User: What is this antibody Fv up against, and how does it sit? The target is a TraR/DksA family transcriptional regulator from Actinomycetota, possibly a single domain.

Target: MDQATLDELRSQLEGERAQHIELLDEYGADPYSDEVKNLDIGNDGFADSAQATEERSELLGQIDAARHRVQQIDTALAQMDEGSYGICEDCGDQIQAARLEVRPLSVKCVDCAAKAG

Starting design: VH: DVQLQESGPSLVKPSQTLSLTCSVTGDSVGGLSWSWIRKFPGNRLEYMGFVTKNGDTEYNPSLKSRISITRDTSKNQYYLDLNSVTTEDTATYYCANILLDYWGQGTLVTVSA VL: DIVLTQSPATLSVTPGNSVSLSCRASQSIEIEVHWYQQKSHESPRLLIKYAITLESGIPSRFSGSGSGTDFTLSINSVETEDFGMYFCQQSYDILMTFGGGTKLEIK

Modelled complex:
Amino acid sequence: MDQATLDELRSQLEGERAQHIELLDEYGADPYSDEVKNLDIGNDGFADSAQATEERSELLGQIDAARHRVQQIDTALAQMDEGSYGICEDCGDQIQAARLEVRPLSVKCVDCAAKAG
Amino acid sequence: DVQLQESGPSLVKPSQTLSLTCSVTGDSVGGLSWSWIRKFPGNRLEYMGFVTKNGDTEYNPSLKSRISITRDTSKNQYYLDLNSVTTEDTATYYCANILLDYWGQGTLVTVSA
Amino acid sequence: DIVLTQSPATLSVTPGNSVSLSCRASQSIEIEVHWYQQKSHESPRLLIKYAITLESGIPSRFSGSGSGTDFTLSINSVETEDFGMYFCQQSYDILMTFGGGTKLEIK
Repeated sequence: MDQATLDELRSQLEGERAQHIELLDEYGADPYSDEVKNLDIGNDGFADSAQATEERSELLGQIDAARHRVQQIDTALAQMDEGSYGICEDCGDQIQAARLEVRPLSVKCVDCAAKAG
Repeated sequence: DVQLQESGPSLVKPSQTLSLTCSVTGDSVGGLSWSWIRKFPGNRLEYMGFVTKNGDTEYNPSLKSRISITRDTSKNQYYLDLNSVTTEDTATYYCANILLDYWGQGTLVTVSA
Repeated sequence: DIVLTQSPATLSVTPGNSVSLSCRASQSIEIEVHWYQQKSHESPRLLIKYAITLESGIPSRFSGSGSGTDFTLSINSVETEDFGMYFCQQSYDILMTFGGGTKLEIK
């Protein structure tokens, strides 16, 4: 993979990472632990405990998804620094550039990903 | 800002080739990756395929024998060719970038005898 | 193919109320899901990318959640401009697919 393509993917991932970090900061959530200090649940005053429980569960799901995405991006950025980005972790072949443009966090080539599924 | 606009015939006869052009302004066709999508009557969306900035293509397997996506960087355009059309290919066709955050306005193509 | 199943097919709501739209994938797609709004005679508009990330210029009343197979688009305090079709789309596989859509309409 040429350096210009790699630099574009890095910039894209860094931008996405920053958005997720901003979301986590908004809720006082640490990207690398399960601590949440400033969790705020909607308080429309309807006194519906089932609805309040659902909103809390949904917010926690958003936090967990953002944490997972940040960790995937950090792994990819580290691989770019090491020169191992774009190499299938199962077979060692180069992952197609088209696959990485659509799914930049791919760690398996198309064939190995199909076998794992 | 990137702008996309589809052009081509609105009526194509069965067995002919449907050919559409996407004109790109605000960025270079050769510097980004591009898609074609269609929406059938009844609101079903189908991703047709893409061409990458390196010129690699991937096509929906259901269309693979009939579809070709090409580009002309000197005209800042990319193209859809769909061979051997039937009435089931009647749809609104959209061009878009590969990430689907920029879309053309869409063009309705009717396949009718 | 990764099948995305959206429910309900139609959702009627009075403006000012909140709603949630469901998208379920036939296999885990991690967070590789994106949400689009399409109003009559318009092109699809990207709302949410990667399950939770709000696209620039989209009102904050829109939010997304989920990972794996179950995803939700939520609209807090629906406005009259929000009525239309909503689609989820996955980018986990190189063959990208769309859900069948949910029509949000006035009650």

Expert: Every structure and binding change here is a computational prediction, with no experiment behind it. Numbering runs sequentially along each chain. Binder residues carry HC (heavy chain) or LC (light chain), and unlabelled residues are the target's.

The Fv spans a mostly helical surface. HC loops and LC CDR3 gather around A98, E101 and V102, while HC K53 reaches E8. LC CDR1 faces R69 and R103, and LC CDR2 lies against the helices bearing H20 and A65.

User: What happens with LC E32P plus LC I52M?

Expert: LC E32 forms salt bridges with R69 and R103, and LC I52 nestles among H20, Q62, A65 and A66. The pair is predicted to be harmful. No reliable pose emerges. Proline cannot pair with arginine, but either swap could be responsible.

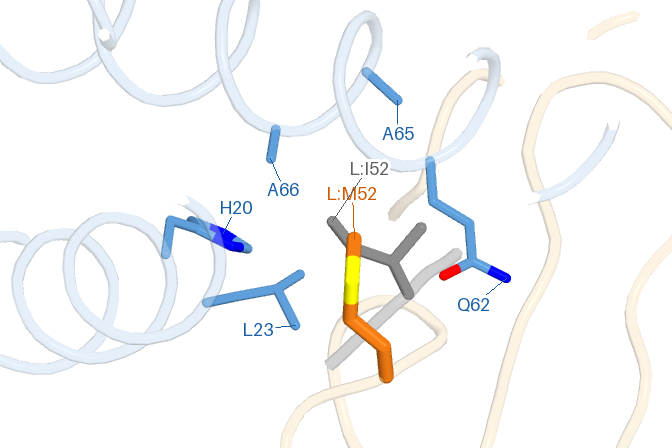
LC I52M beside H20, Q62, A65 and A66, with the old side chain gray, the new one orange and target residues blue. These views use one predicted model apiece and draw its polar contacts as dashes; the description keeps to bonds found in a majority of the models.

User: And HC F50I, in CDR2?

Expert: HC F50 rests against A98 and V102. Replacing it is predicted to be harmless, though the binding geometry becomes uncertain. Isoleucine may preserve enough nonpolar surface for this patch.

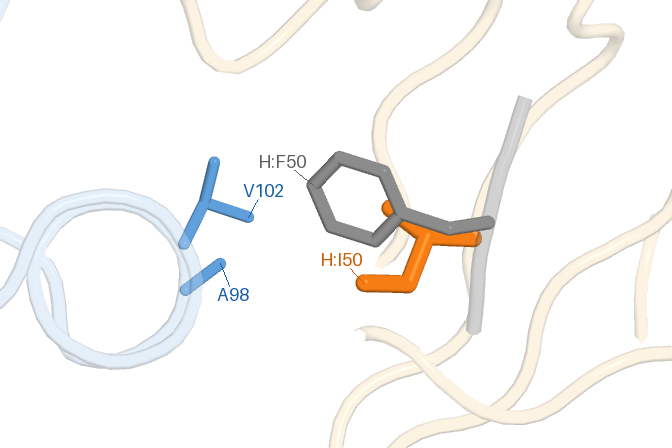
HC F50I with A98 and V102.

User: How does LC S91W fare in CDR3?

Expert: The serine only grazes V102 and R103. This step is predicted to be harmful. The complex cannot be modelled with confidence; perhaps tryptophan is too bulky here.

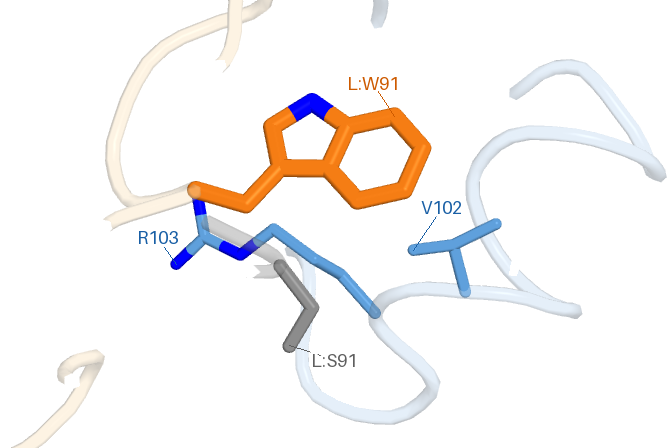
LC S91W near V102 and R103.

User: What about HC S33I, in CDR1?

Expert: HC S33 hydrogen-bonds to E101. The swap comes out as harmless in the prediction. Isoleucine's side chain cannot make that bond, which may therefore be dispensable, but the pose is doubtful.

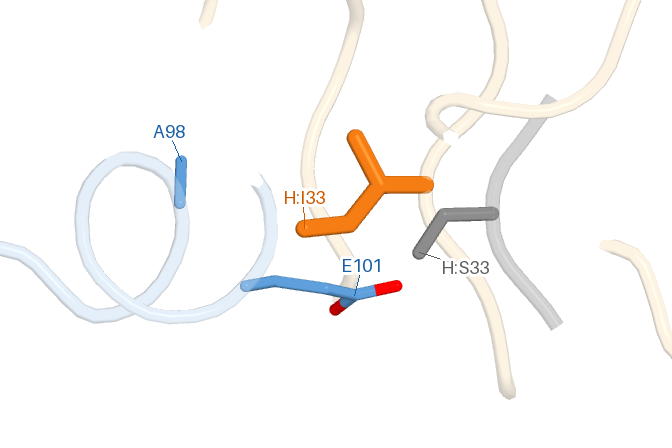
HC S33I beside A98 and E101.

User: Suppose LC S91N comes with LC I94E?

Expert: LC S91 skims V102 and R103, while LC I94 leans on A98 and R99. Together they are predicted to be harmless. Asparagine meets V102, glutamate shifts to V110, and the LC G64 backbone loses its hydrogen bond to Q62. Gains and losses may cancel, and the starting design remains the current lead.

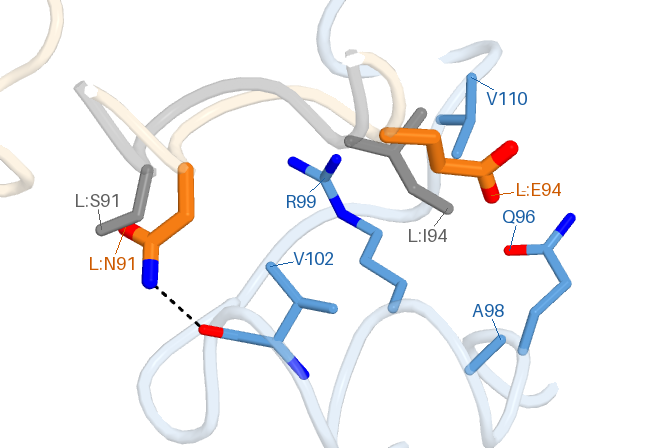
LC I94E and LC S91N among A98, R99, V102 and V110.

User: And HC F50N with LC D93V?

Expert: The phenylalanine covers A98 and V102; LC D93 has no lasting target contact. The predicted effect is harmful, with no trustworthy pose. Polar asparagine may suit the nonpolar patch poorly, although the valine could also contribute.

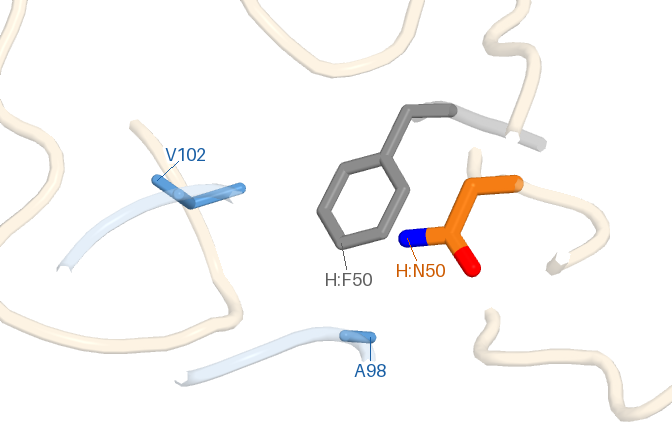
HC F50N with A98 and V102.

User: What do HC N54Q and LC E30Y do?

Expert: HC N54 brushes T5, whereas LC E30 hydrogen-bonds to Q72 and forms a salt bridge with R103. This combination is predicted to be harmful. Its placement is unresolved. Losing the charge is a plausible cause, but this step cannot separate the swaps.

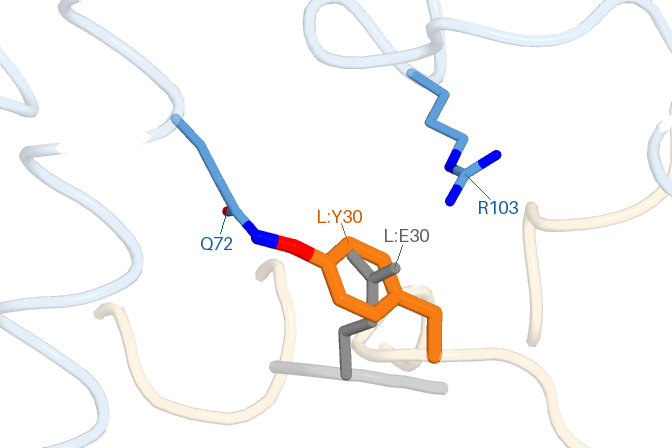
LC E30Y near Q72 and R103.

User: How about HC E58G with HC I98L?

Expert: HC E58 lightly touches Q96 and A98, and HC I98, in CDR3, contacts V102. The pair is predicted to be harmless, leaving the current lead in place. Glycine makes no stable contact, while leucine reaches both E101 and V102. LC Y50 gains a hydrogen bond to the V102 backbone but leaves E16, and the LC G64 bond to Q62 goes. These shifts may offset one another.

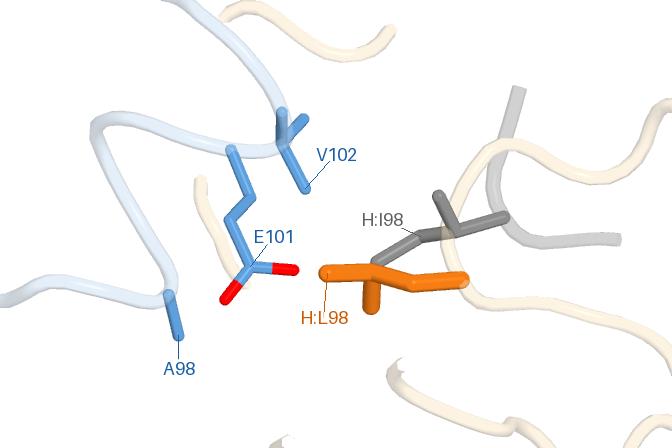
HC I98L with A98, E101 and V102.

User: What does LC E30W do alone?

Expert: It replaces the glutamate that holds Q72 and R103, and is predicted to be harmful. The pose is unreliable. Both aromatic replacements remove a negative charge and add bulk, suggesting that an acid fits better beside R103.

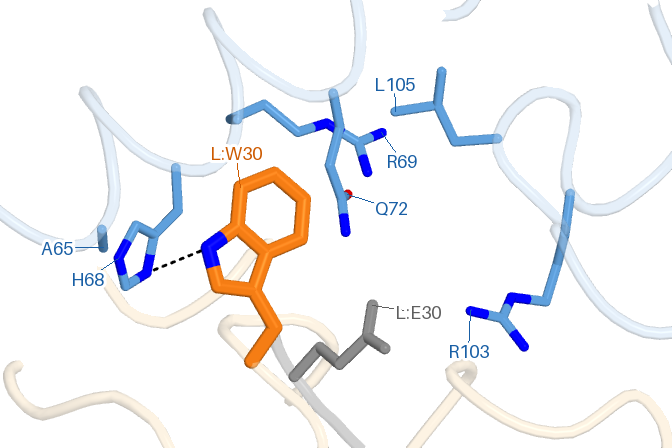
LC E30W near R69, Q72 and R103.

User: And HC F50R?

Expert: Exchanging the ring on A98 and V102 for arginine is predicted to be harmful. No dependable arrangement is found. Alongside the isoleucine and asparagine results, this suggests a preference for hydrophobic side chains.

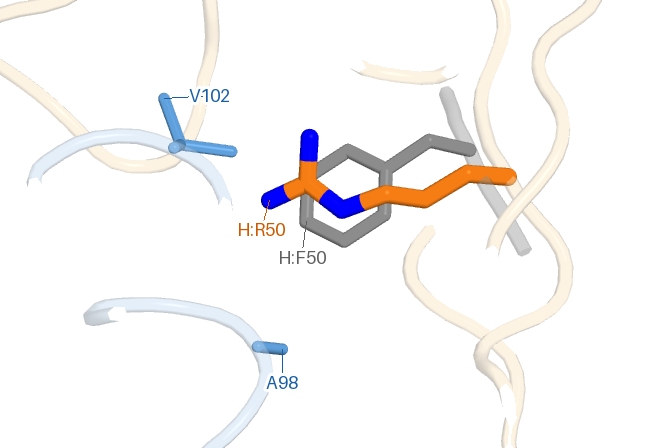
HC F50R facing A98 and V102.

User: What about LC Y50A, in CDR2?

Expert: The tyrosine lies against E16 and R69. Trimming it is predicted to be helpful, and this becomes the current lead. Alanine scarcely reaches either residue. HC K53 gains a hydrogen bond to T5, while LC I52 loses A66 and LC G64 loses Q62. The Fv may settle differently, but the contacts do not clearly explain the gain.

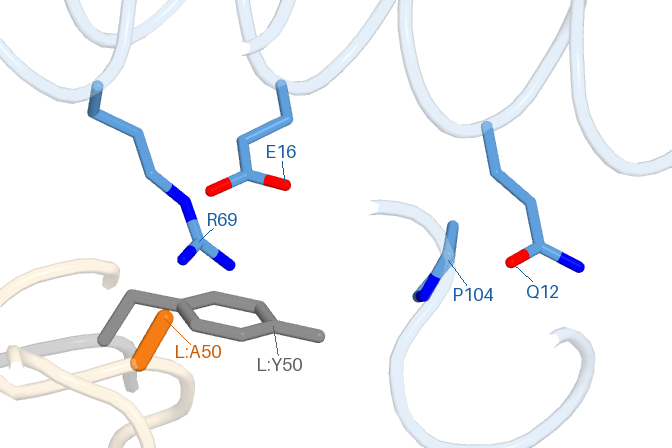
LC Y50A near E16 and R69.

User: How does LC Y92T go, in CDR3?

Expert: In the current lead, LC Y92 presses against R103 and hydrogen-bonds to it through the backbone. The swap is predicted to be harmful. Threonine keeps only a faint touch, so the lost bond and packing probably matter.

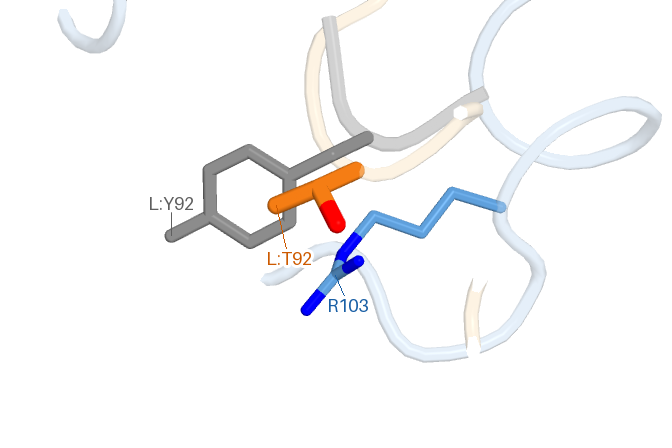
LC Y92T beside R103.

User: And LC Y92V?

Expert: It replaces the same partner of R103, and is also predicted to be harmful. Valine just skims R99 and R103, although HC L99 picks up E101. Valine and threonine both branch close to the backbone, which may disfavor the hydrogen-bonding geometry.

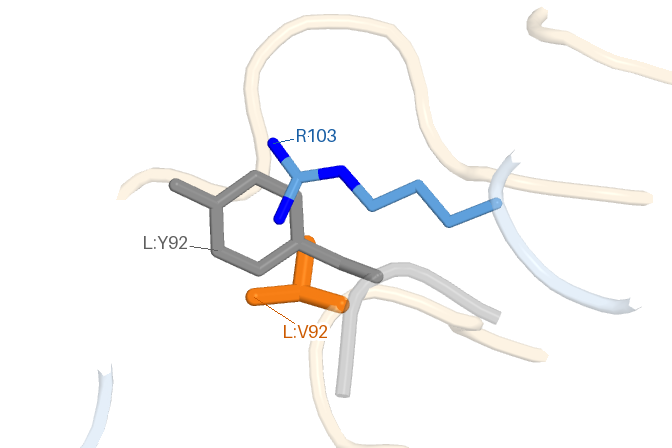
LC Y92V beside R103.

User: What if LC I31W accompanies LC E32Y?

Expert: LC I31 rests on R69, and LC E32 pairs with R69 and R103. The prediction marks this step as harmful and leaves the pose unsettled. Crowding or the lost charge could explain it; neither swap is isolated.

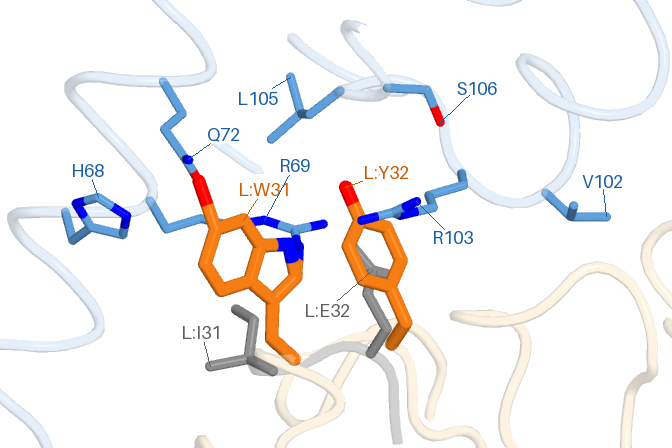
LC I31W and LC E32Y near H68, R69 and R103.

User: And LC I31E with LC Y92G?

Expert: These remove the isoleucine on R69 and the tyrosine on R103. Jointly they are predicted to be harmless, so the current lead stands. Glutamate hydrogen-bonds to H68, and glycine makes backbone hydrogen bonds to R99 and R103. Elsewhere, LC I52 gains A65, LC T53 bonds to H20, and the LC L54 backbone bonds to Q19. Flexible glycine may permit the bonding that branched residues lose, though the other gains could be compensating.

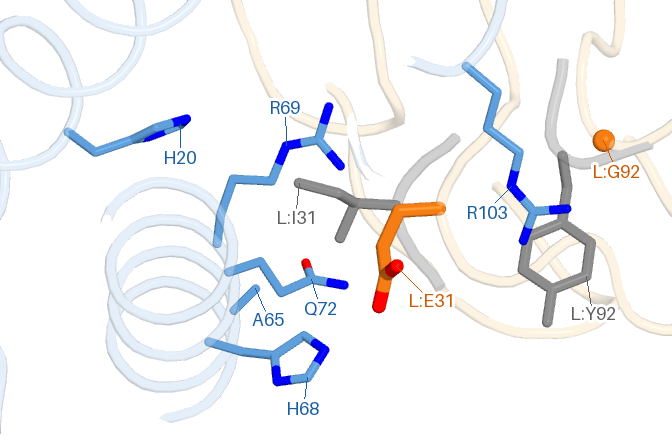
LC Y92G and LC I31E with H68, R69 and R103.

User: What comes of LC T53L, in CDR2?

Expert: The threonine makes only glancing contact with Q19. This swap is predicted to be very helpful, giving a new current lead. Leucine lies against Q19 and H20. LC K49 gains a hydrogen bond to Q19, LC I52 contacts Q62, and LC G64 regains its bond there, while HC K53 loses T5. The longer nonpolar side chain probably fills space against the helix and steadies its neighbors.

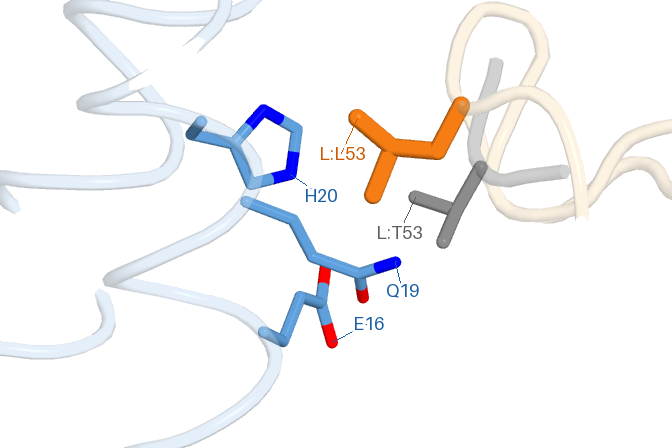
LC T53L with E16, Q19 and H20.

User: What about HC I98L together with LC A50Y?

Expert: HC I98 contacts V102, and LC A50 hardly reaches E16 or R69. The pair is predicted to be helpful and is carried forward. Leucine spans E101 and V102, and the restored tyrosine covers E16 and R69. HC E58 meets A98 and LC E32 gains a salt bridge with R103, while HC K53 loses its bridge to E8. Neither swap earns sole credit. Since removing the tyrosine helped earlier, its value may depend on neighbors such as LC L53.

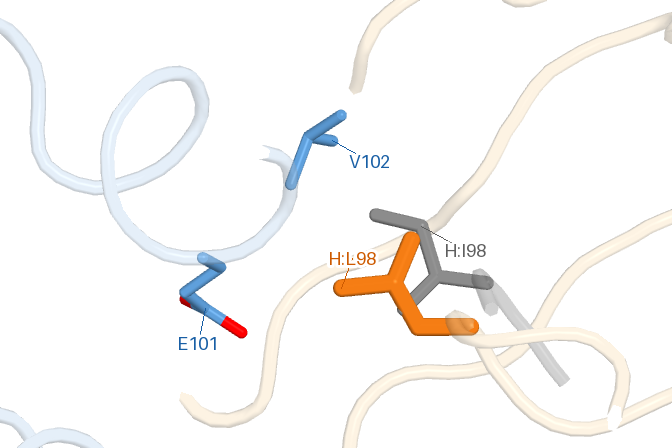
HC I98L beside E101 and V102.

User: And HC T52I, in CDR2?

Expert: The threonine sits against A98 and E101. Changing it is predicted to be harmless, and the current lead is kept. Isoleucine adds A97, HC K53 forms a salt bridge with E101, and HC L99 reaches V102. Why these additions bring no clear gain is unexplained.

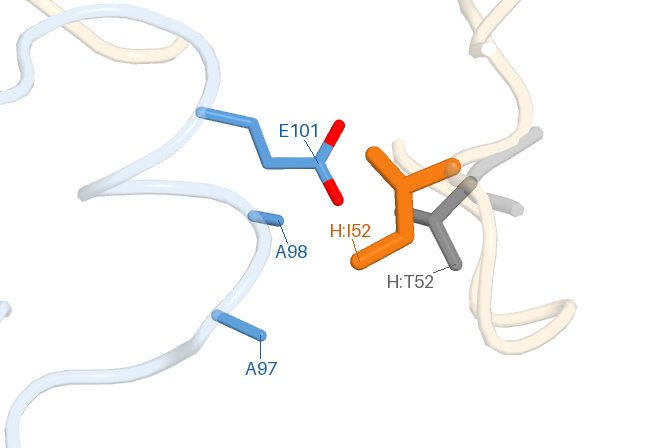
HC T52I with A97, A98 and E101.

User: Which design comes out best overall?

Expert: The one carrying LC T53L and HC I98L, with LC Y50 restored. It is predicted to bind far better than the start, and its modelled interface is confident.

Final design: VH: DVQLQESGPSLVKPSQTLSLTCSVTGDSVGGLSWSWIRKFPGNRLEYMGFVTKNGDTEYNPSLKSRISITRDTSKNQYYLDLNSVTTEDTATYYCANLLLDYWGQGTLVTVSA VL: DIVLTQSPATLSVTPGNSVSLSCRASQSIEIEVHWYQQKSHESPRLLIKYAILLESGIPSRFSGSGSGTDFTLSINSVETEDFGMYFCQQSYDILMTFGGGTKLEIK

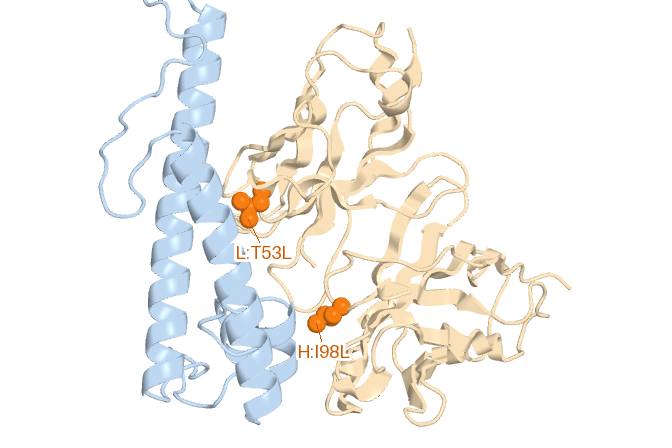
The final complex, with the target pale blue, the binder pale orange and side chains that differ from the start as orange spheres.

User: So what does this target want from a binder?

Expert: The predictions favor nonpolar packing on two patches, with acids facing the arginines between them. Against Q19 and H20, leucine at LC 53 gives the clearest gain, beside LC I52, which extends to L23, Q62, A65 and A66. Around A98 and V102, they favor a hydrophobic residue at HC 50, with leucine at HC 98 supported only in combination.

Near R69 and R103, they favor keeping LC E30 and LC E32, though the latter is only changed in pairs, and an LC 92 residue that stays close to R103, such as tyrosine. The choice at LC 50 appears to depend on context.

They disfavor arginine at HC 50, aromatics at LC 30, tryptophan at LC 91, and threonine or valine at LC 92.